User: The target is a bleomycin resistance protein from Bacteroidota: MKLQALRPIFYTTELEATIRFYVDILGFELGEKNDDWGWASLFKDAVEIMLAQPNLHTPFEKPVFTGSFYFNTDNVDALWEKLKDNVKICYEIADFEWGMREFAIYDSNGYLLQFGQPMNDLP

The starting binder is a nanobody: EVQLVESGGGLVQAGGSLRLSCAASGFTVEPQVMDWYRQAPGKQRVVVASIYKGGILHYSNSVKGRFTISRDNAKNTVYLQMNSLKPEDTAVYYCAANAKDDETGEYIEYWGQGTQVTVSS

In silico complex, binder last:
Amino acid sequence: MKLQALRPIFYTTELEATIRFYVDILGFELGEKNDDWGWASLFKDAVEIMLAQPNLHTPFEKPVFTGSFYFNTDNVDALWEKLKDNVKICYEIADFEWGMREFAIYDSNGYLLQFGQPMNDLP
Amino acid sequence: EVQLVESGGGLVQAGGSLRLSCAASGFTVEPQVMDWYRQAPGKQRVVVASIYKGGILHYSNSVKGRFTISRDNAKNTVYLQMNSLKPEDTAVYYCAANAKDDETGEYIEYWGQGTQVTVSS
């Protein structure tokens, strides 16, 4: 038997504003949205995430995930140039000794997003 | 030394207006973003408005259309114009900045001390 996909759920008290951040700044597309459930899906290429408003069983004050979300990209430099003046930065684009060129930002709710490209794939 | 100092808070009746100011000093590199947060009694601190270095503005849904964030680069000051105030807007308002520390190269969150806004019905 196979696992078919991974679709993380990001909790937010600002559903509409978060959708606009991902669509207008990060270039995601809105998939399905359900206002009665406080839920939406977002896509970019092979990547899907979900957004959800908190409820009694999933209270939300701030992101408490101690890891990060790492996205591979085929052009980390172009993505950095597009985003760098319009986001909160964790660290700037650089080459790292583990063979990746990467940068890190925070989304509008404070979730840590990393974007990286293998240095073997650089021009 | 980086400092953020808020002013302009006070008591106002519902439907009224206030203008908050955040005076910034000590930055050697322009901040990536300047934010206004608020913290209502018994609640967590939440962002209400942001102005990015690139000029993009973001607002929470609860204040969109009523609050306006702006900056005056000559005075190193960020403003929050708050119109059509509601009792629900009662909170301590904080100025914050995401900026690179020139000495370490790390991005740091800087905070002001806060200013109280009270909206009476």

Where do they meet?

Reply: With each chain numbered sequentially, not by an antibody scheme, the site centres on the target's Lys84 to Glu92. The binder's Asp35 and Glu109 form salt bridges with target Lys88, while its Lys100 and Tyr107 engage target Glu92. CDR2 lies along target Asp85 to Val87 and reaches a helix bearing Arg20 and Phe21. Nothing here is measured in a lab: the structures are computed, and every outcome is judged from those predictions.

User: Sort Q32E + V33Q + Y107M into one of three bins: stronger binder, weaker binder, or no change.

Reply: A far weaker binder, by prediction, so the starting design remains the incumbent, the best so far. In CDR1, Gln32 hydrogen-bonds to the backbone of target Lys84 and Val87, and Val33 rests against Lys88. In CDR3, Tyr107 covers target Ile89 and hydrogen-bonds to Glu92. The candidate has no reliable pose. Glutamate cannot donate glutamine's hydrogen bonds and methionine lacks tyrosine's hydroxyl, so lost polar contacts are a plausible cause.

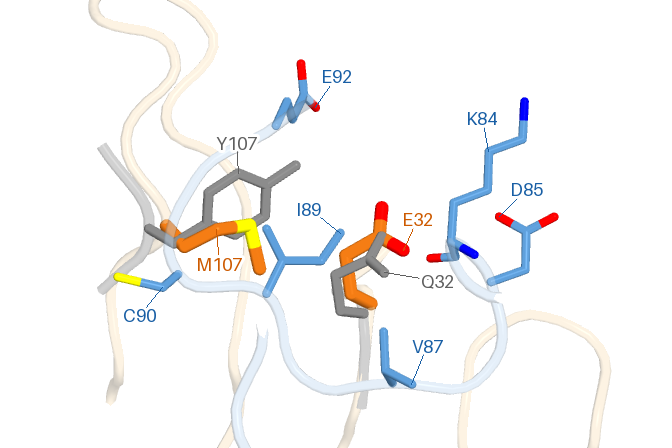
Y107M and Q32E are laid onto the incumbent's pose near target Lys84, Val87, Ile89 and Glu92, with old side chains gray, new ones orange and target residues blue. In every panel, a dashed line is a polar contact in that particular model; the text counts only contacts that most of the models share.

User: Is Y52R + G54H + N98D expected to enhance or reduce affinity?

Reply: It is expected to reduce it sharply, and no convincing complex emerges. Binder Tyr52 normally lies against target Asn86 and Val87, Gly54 makes a backbone hydrogen bond with Asp85, and Asn98 bonds to the backbone of Ile89. Losing the aromatic ring, crowding the glycine position or removing the amide donor could each contribute.

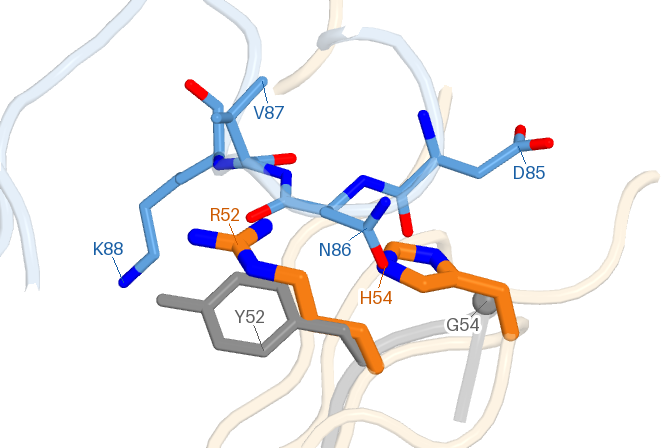
Y52R and G54H are laid onto the incumbent's pose beside target Asp85 to Lys88.

User: Does D35N + I56F + Y107L give better affinity than the incumbent has?

Reply: No, predicted affinity is much poorer, and the binder's placement is uncertain. The candidate neutralizes Asp35, a charge partner of target Lys88, enlarges Ile56 where CDR2 meets target Asn86, and removes the hydroxyl directed at Glu92. Their separate costs are unknown.

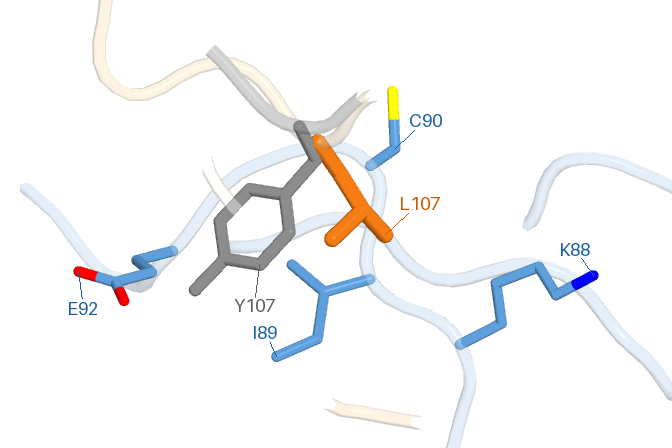
Y107L is overlaid on the incumbent's pose near target Ile89 and Glu92.

User: Should V33D + H58V + Y107M be considered a downgrade?

Reply: Yes, a large predicted downgrade, with no dependable pose. An aspartate at binder position 33 might seem to suit target Lys88, but that lysine already has two acidic partners. The candidate also gives up the rings of His58, which meets target Phe21, and Tyr107, so the added charge cannot be blamed alone.

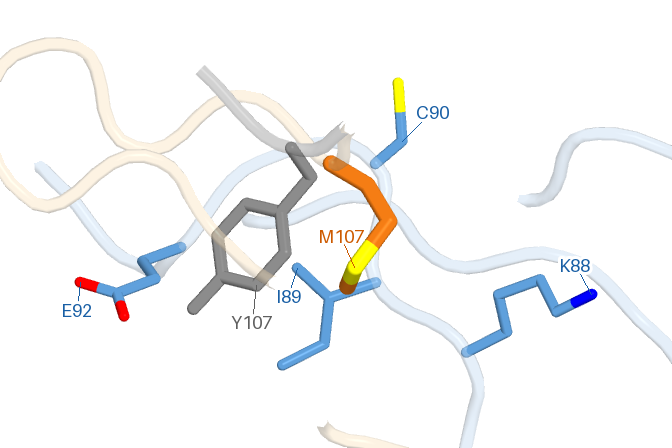
Y107M is overlaid on the incumbent's pose near target Lys88, Ile89 and Glu92.

User: After D35Y + N98H + Y107L, does the binder attach better?

Reply: No, it is predicted to attach far less well, without settling into a trustworthy position. Binder Asp35 and Asn98 both contact target Lys88. Replacing them with rings removes a salt bridge and may crowd the lysine, while leucine cannot keep Tyr107's hydrogen bond to target Glu92.

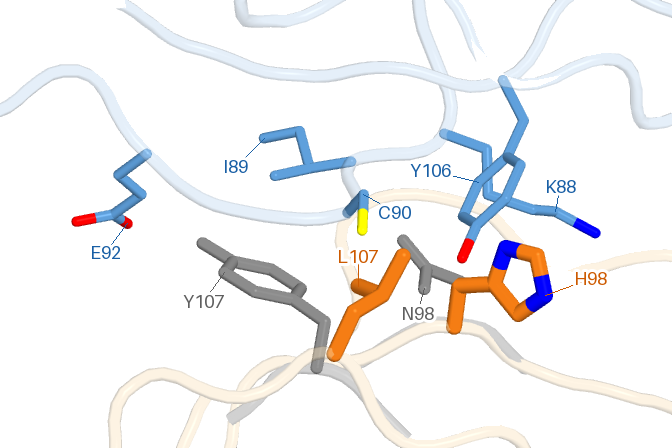
Y107L and N98H are laid onto the incumbent's pose near target Lys88, Ile89, Glu92 and Tyr106.

User: What does V29G, in CDR1, do to the strength of the complex?

Reply: It strengthens the modelled complex, and this candidate becomes the incumbent. Neither valine nor glycine holds a contact with the target here. The gains appear in CDR2: His58 now rests on target Ala17 and hydrogen-bonds to its backbone, and the backbone of Tyr59 bonds to target Arg20. Glycine's flexibility may let the binder seat differently, an indirect effect.

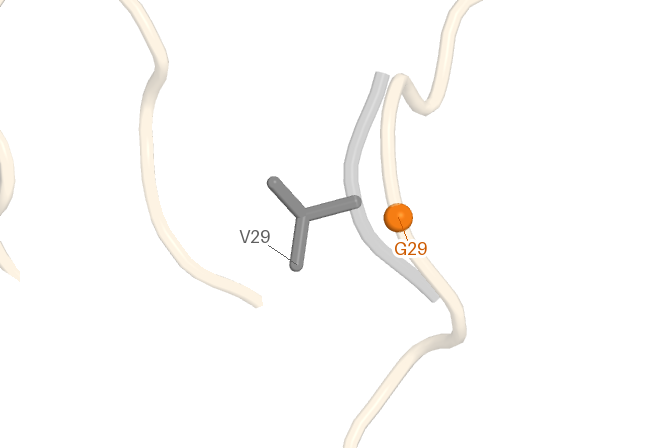
V29G is shown with no target residue close enough to draw.

User: Where does Y59F belong: stronger binder, weaker binder, or no change?

Reply: Essentially no predicted change, so the incumbent keeps Tyr59. This CDR2 residue bonds to target Arg20 through its backbone, and phenylalanine does the same. The hydroxyl appears dispensable.

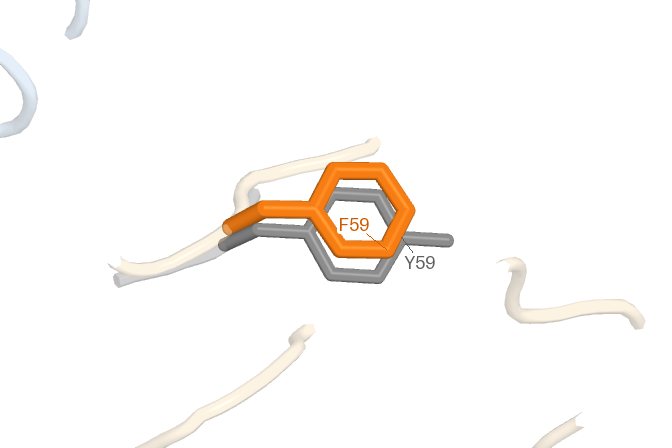
Y59F is shown with no target residue near enough to include.

User: Is Y52Q expected to be affinity-enhancing or affinity-reducing?

Reply: Strongly reducing, according to the prediction. Binder Tyr52 lies against target Asn86 and Val87, and with glutamine there is no credible pose. This single replacement isolates the position, suggesting that the target loop needs a broad ring surface that a flexible polar chain cannot supply. That also fits the earlier candidate containing Y52R.

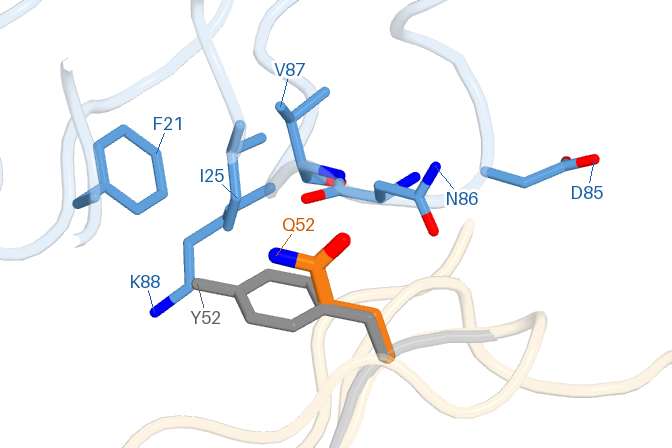
Y52Q is laid onto the incumbent's pose near target Phe21, Ile25, Asn86 and Val87.

User: Does V33Y + I56S + K100H improve on the incumbent's affinity?

Reply: No, computed affinity is far poorer, and the pose is unreliable. In the incumbent, Ile56 touches target Ile25 and Asn86, and serine offers much less nonpolar surface. Tyrosine at binder position 33 may crowd target Lys88, while a mostly neutral histidine is a poor substitute in Lys100's salt bridge with target Glu92. Any of these could matter.

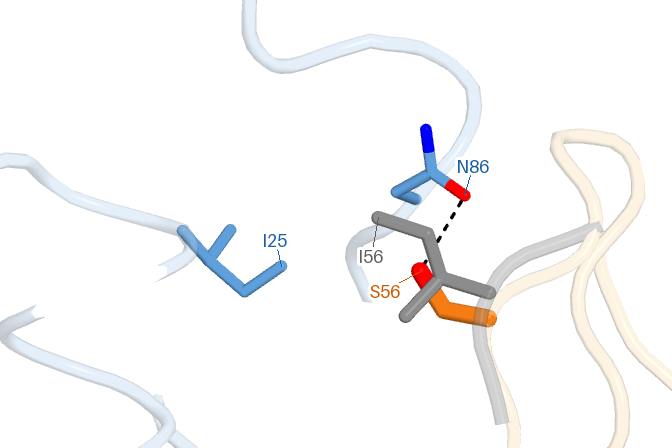
I56S is shown beside target Ile25 and Asn86.

User: Would N98Q, in CDR3, count as a downgrade from the incumbent?

Reply: No, it is a predicted upgrade and is carried forward with V29G. Like asparagine, glutamine leans on target Lys88 and hydrogen-bonds to the backbone of Ile89. Its extra methylene may let the amide reach more comfortably, but the unchanged contacts do not explain the gain.

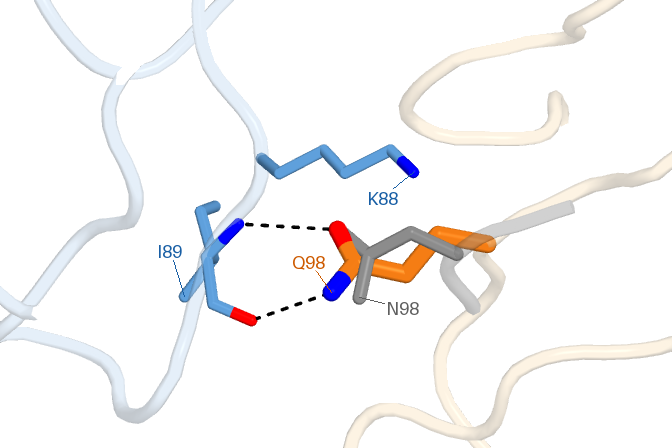
N98Q is shown beside target Lys88 and Ile89.

User: Does the binder attach better after K100N?

Reply: No, it is predicted to attach less well, so Lys100 stays. This CDR3 lysine lies against target Glu92 and forms a salt bridge with it, whereas the shorter, neutral asparagine makes no lasting contact. Binder Tyr59 also loses its backbone bond to target Arg20. Reach and positive charge probably both help here.

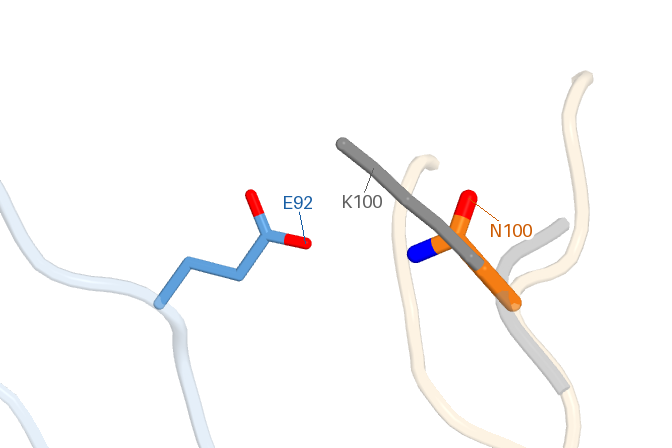
K100N is shown with target Glu92.

User: How does G29V + H58N + Q98N affect the strength of the complex?

Reply: It greatly weakens the modelled complex. Binder His58 contacts target Ala17 and Phe21, but asparagine only grazes Ala17, Arg20 and Ser108. Binder position 29 still makes no steady contact, position 98 keeps its partners, and a new hydrogen bond from framework Gln44 to target Glu61 does not compensate. Because both accepted replacements are also undone, the loss cannot be assigned to H58N alone.

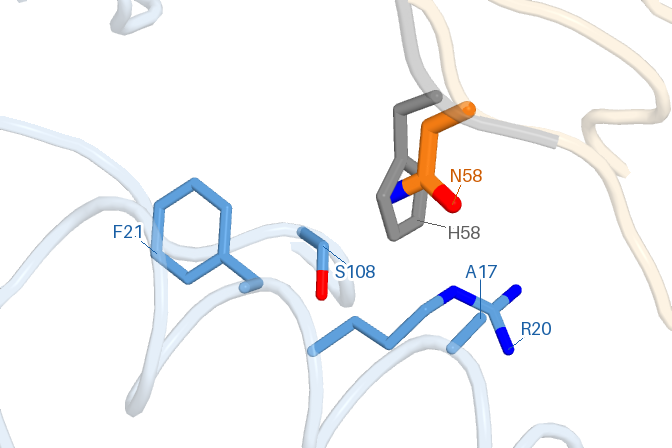
H58N is shown among target Ala17, Arg20, Phe21 and Ser108.

User: Which bin fits H58V + Y59Q + Y107L: stronger, weaker, or unchanged?

Reply: Much weaker, by prediction. Binder Val58 loses histidine's hold on the target helix, and Gln59 merely brushes Ala17, without the backbone bond to Arg20. Binder Leu107 still meets target Ile89 but lets go of Glu92, suggesting that leucine does only the nonpolar part of tyrosine's job. Binder Lys64 also loses contact with target Arg20, but any relief from separating these like charges is not enough.

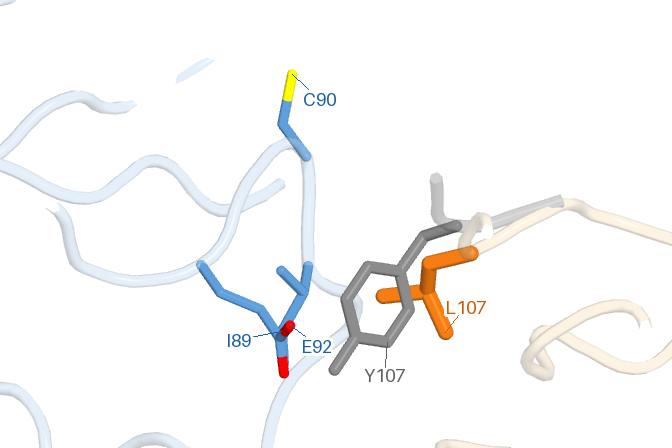
Y107L is shown near target Ile89, Cys90 and Glu92.

User: Should G55E, in CDR2, raise or lower affinity?

Reply: It is expected to lower it greatly, leaving no well-defined pose. Binder Gly55 only skims target Asn86, so lost contact explains little. The loop may need a backbone shape that favors glycine, or may lack room for a charged side chain.

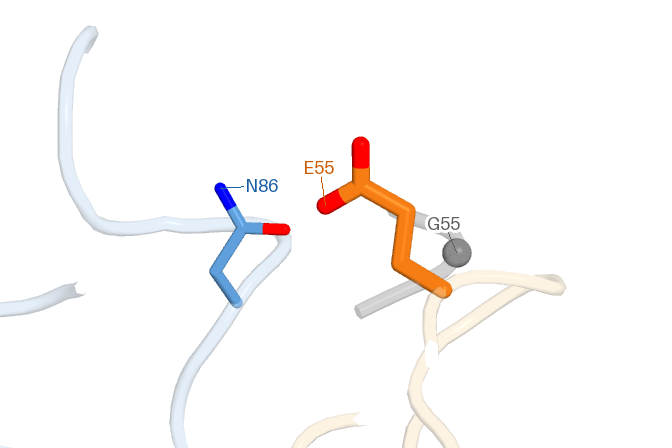
G55E is overlaid on the incumbent's pose beside target Asn86.

User: Does E30I + V33S + I108V give better affinity than the incumbent has?

Reply: Yes, predicted affinity is better, and all three replacements are kept. Binder positions 30 in CDR1 and 108 in CDR3 have no persistent target contact before or after, and Ser33 rests on target Lys88 as valine does. Elsewhere, binder Tyr52 gains contact with target Phe21, and framework Asn61 hydrogen-bonds to Arg20. Binder Lys53 trades its salt bridge with target Asp85 for a backbone hydrogen bond. A small residue at 33 may allow closer seating, but no single replacement can take the credit.

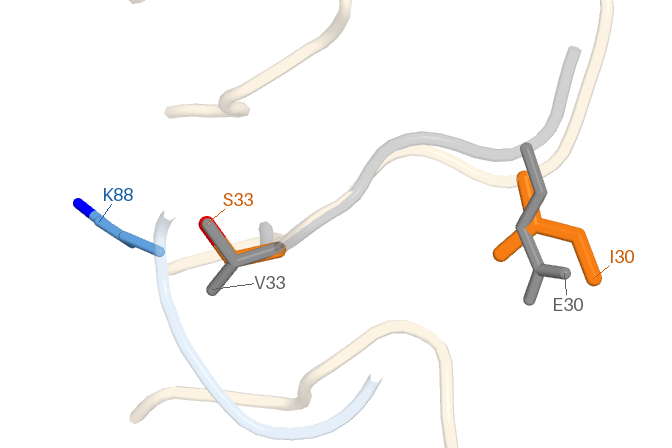
V33S and E30I are shown with target Lys88.

User: Which design is best overall?

Reply: The one carrying V29G + E30I + V33S + N98Q + I108V: EVQLVESGGGLVQAGGSLRLSCAASGFTGIPQSMDWYRQAPGKQRVVVASIYKGGILHYSNSVKGRFTISRDNAKNTVYLQMNSLKPEDTAVYYCAAQAKDDETGEYVEYWGQGTQVTVSS

It is predicted to bind far better than the starting design, although confidence in its interface is only moderate.

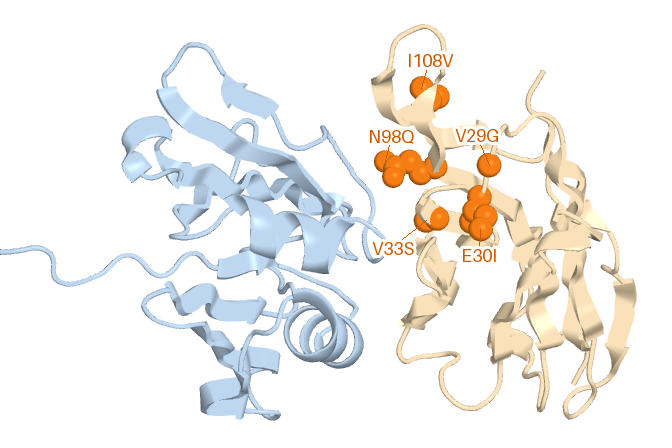
The final complex is shown with the target pale blue, the binder pale orange and side chains that differ from the start as orange spheres.

User: What does this target want from a binder?

Reply: The predictions favor surrounding target Lys88 with acidic Asp35 and Glu109, a hydrogen bond from Tyr37 and a small residue at 33. Binder amides at 32 and 98 bond to the neighboring target backbone, with glutamine preferred over asparagine at 98. Target Glu92 suits the long, positive Lys100 and the hydroxyl of Tyr107, whose ring also covers target Ile89.

In CDR2, they favor aromatic Tyr52 against target Phe21, Asn86 and Val87, nonpolar Ile56 by Ile25, His58 against the helix, and glycines at 54 and 55. Binder position 59 accepts tyrosine or phenylalanine, and glycine at 29 helps without a direct contact.

The clearest things to avoid are glutamine at 52, glutamate at 55 and asparagine at 100, each unfavorable on its own. Bulk at 33 and replacements of Gln32, Asp35, Gly54, Ile56, His58 or Tyr107 also look risky, though that evidence comes only from combined replacements.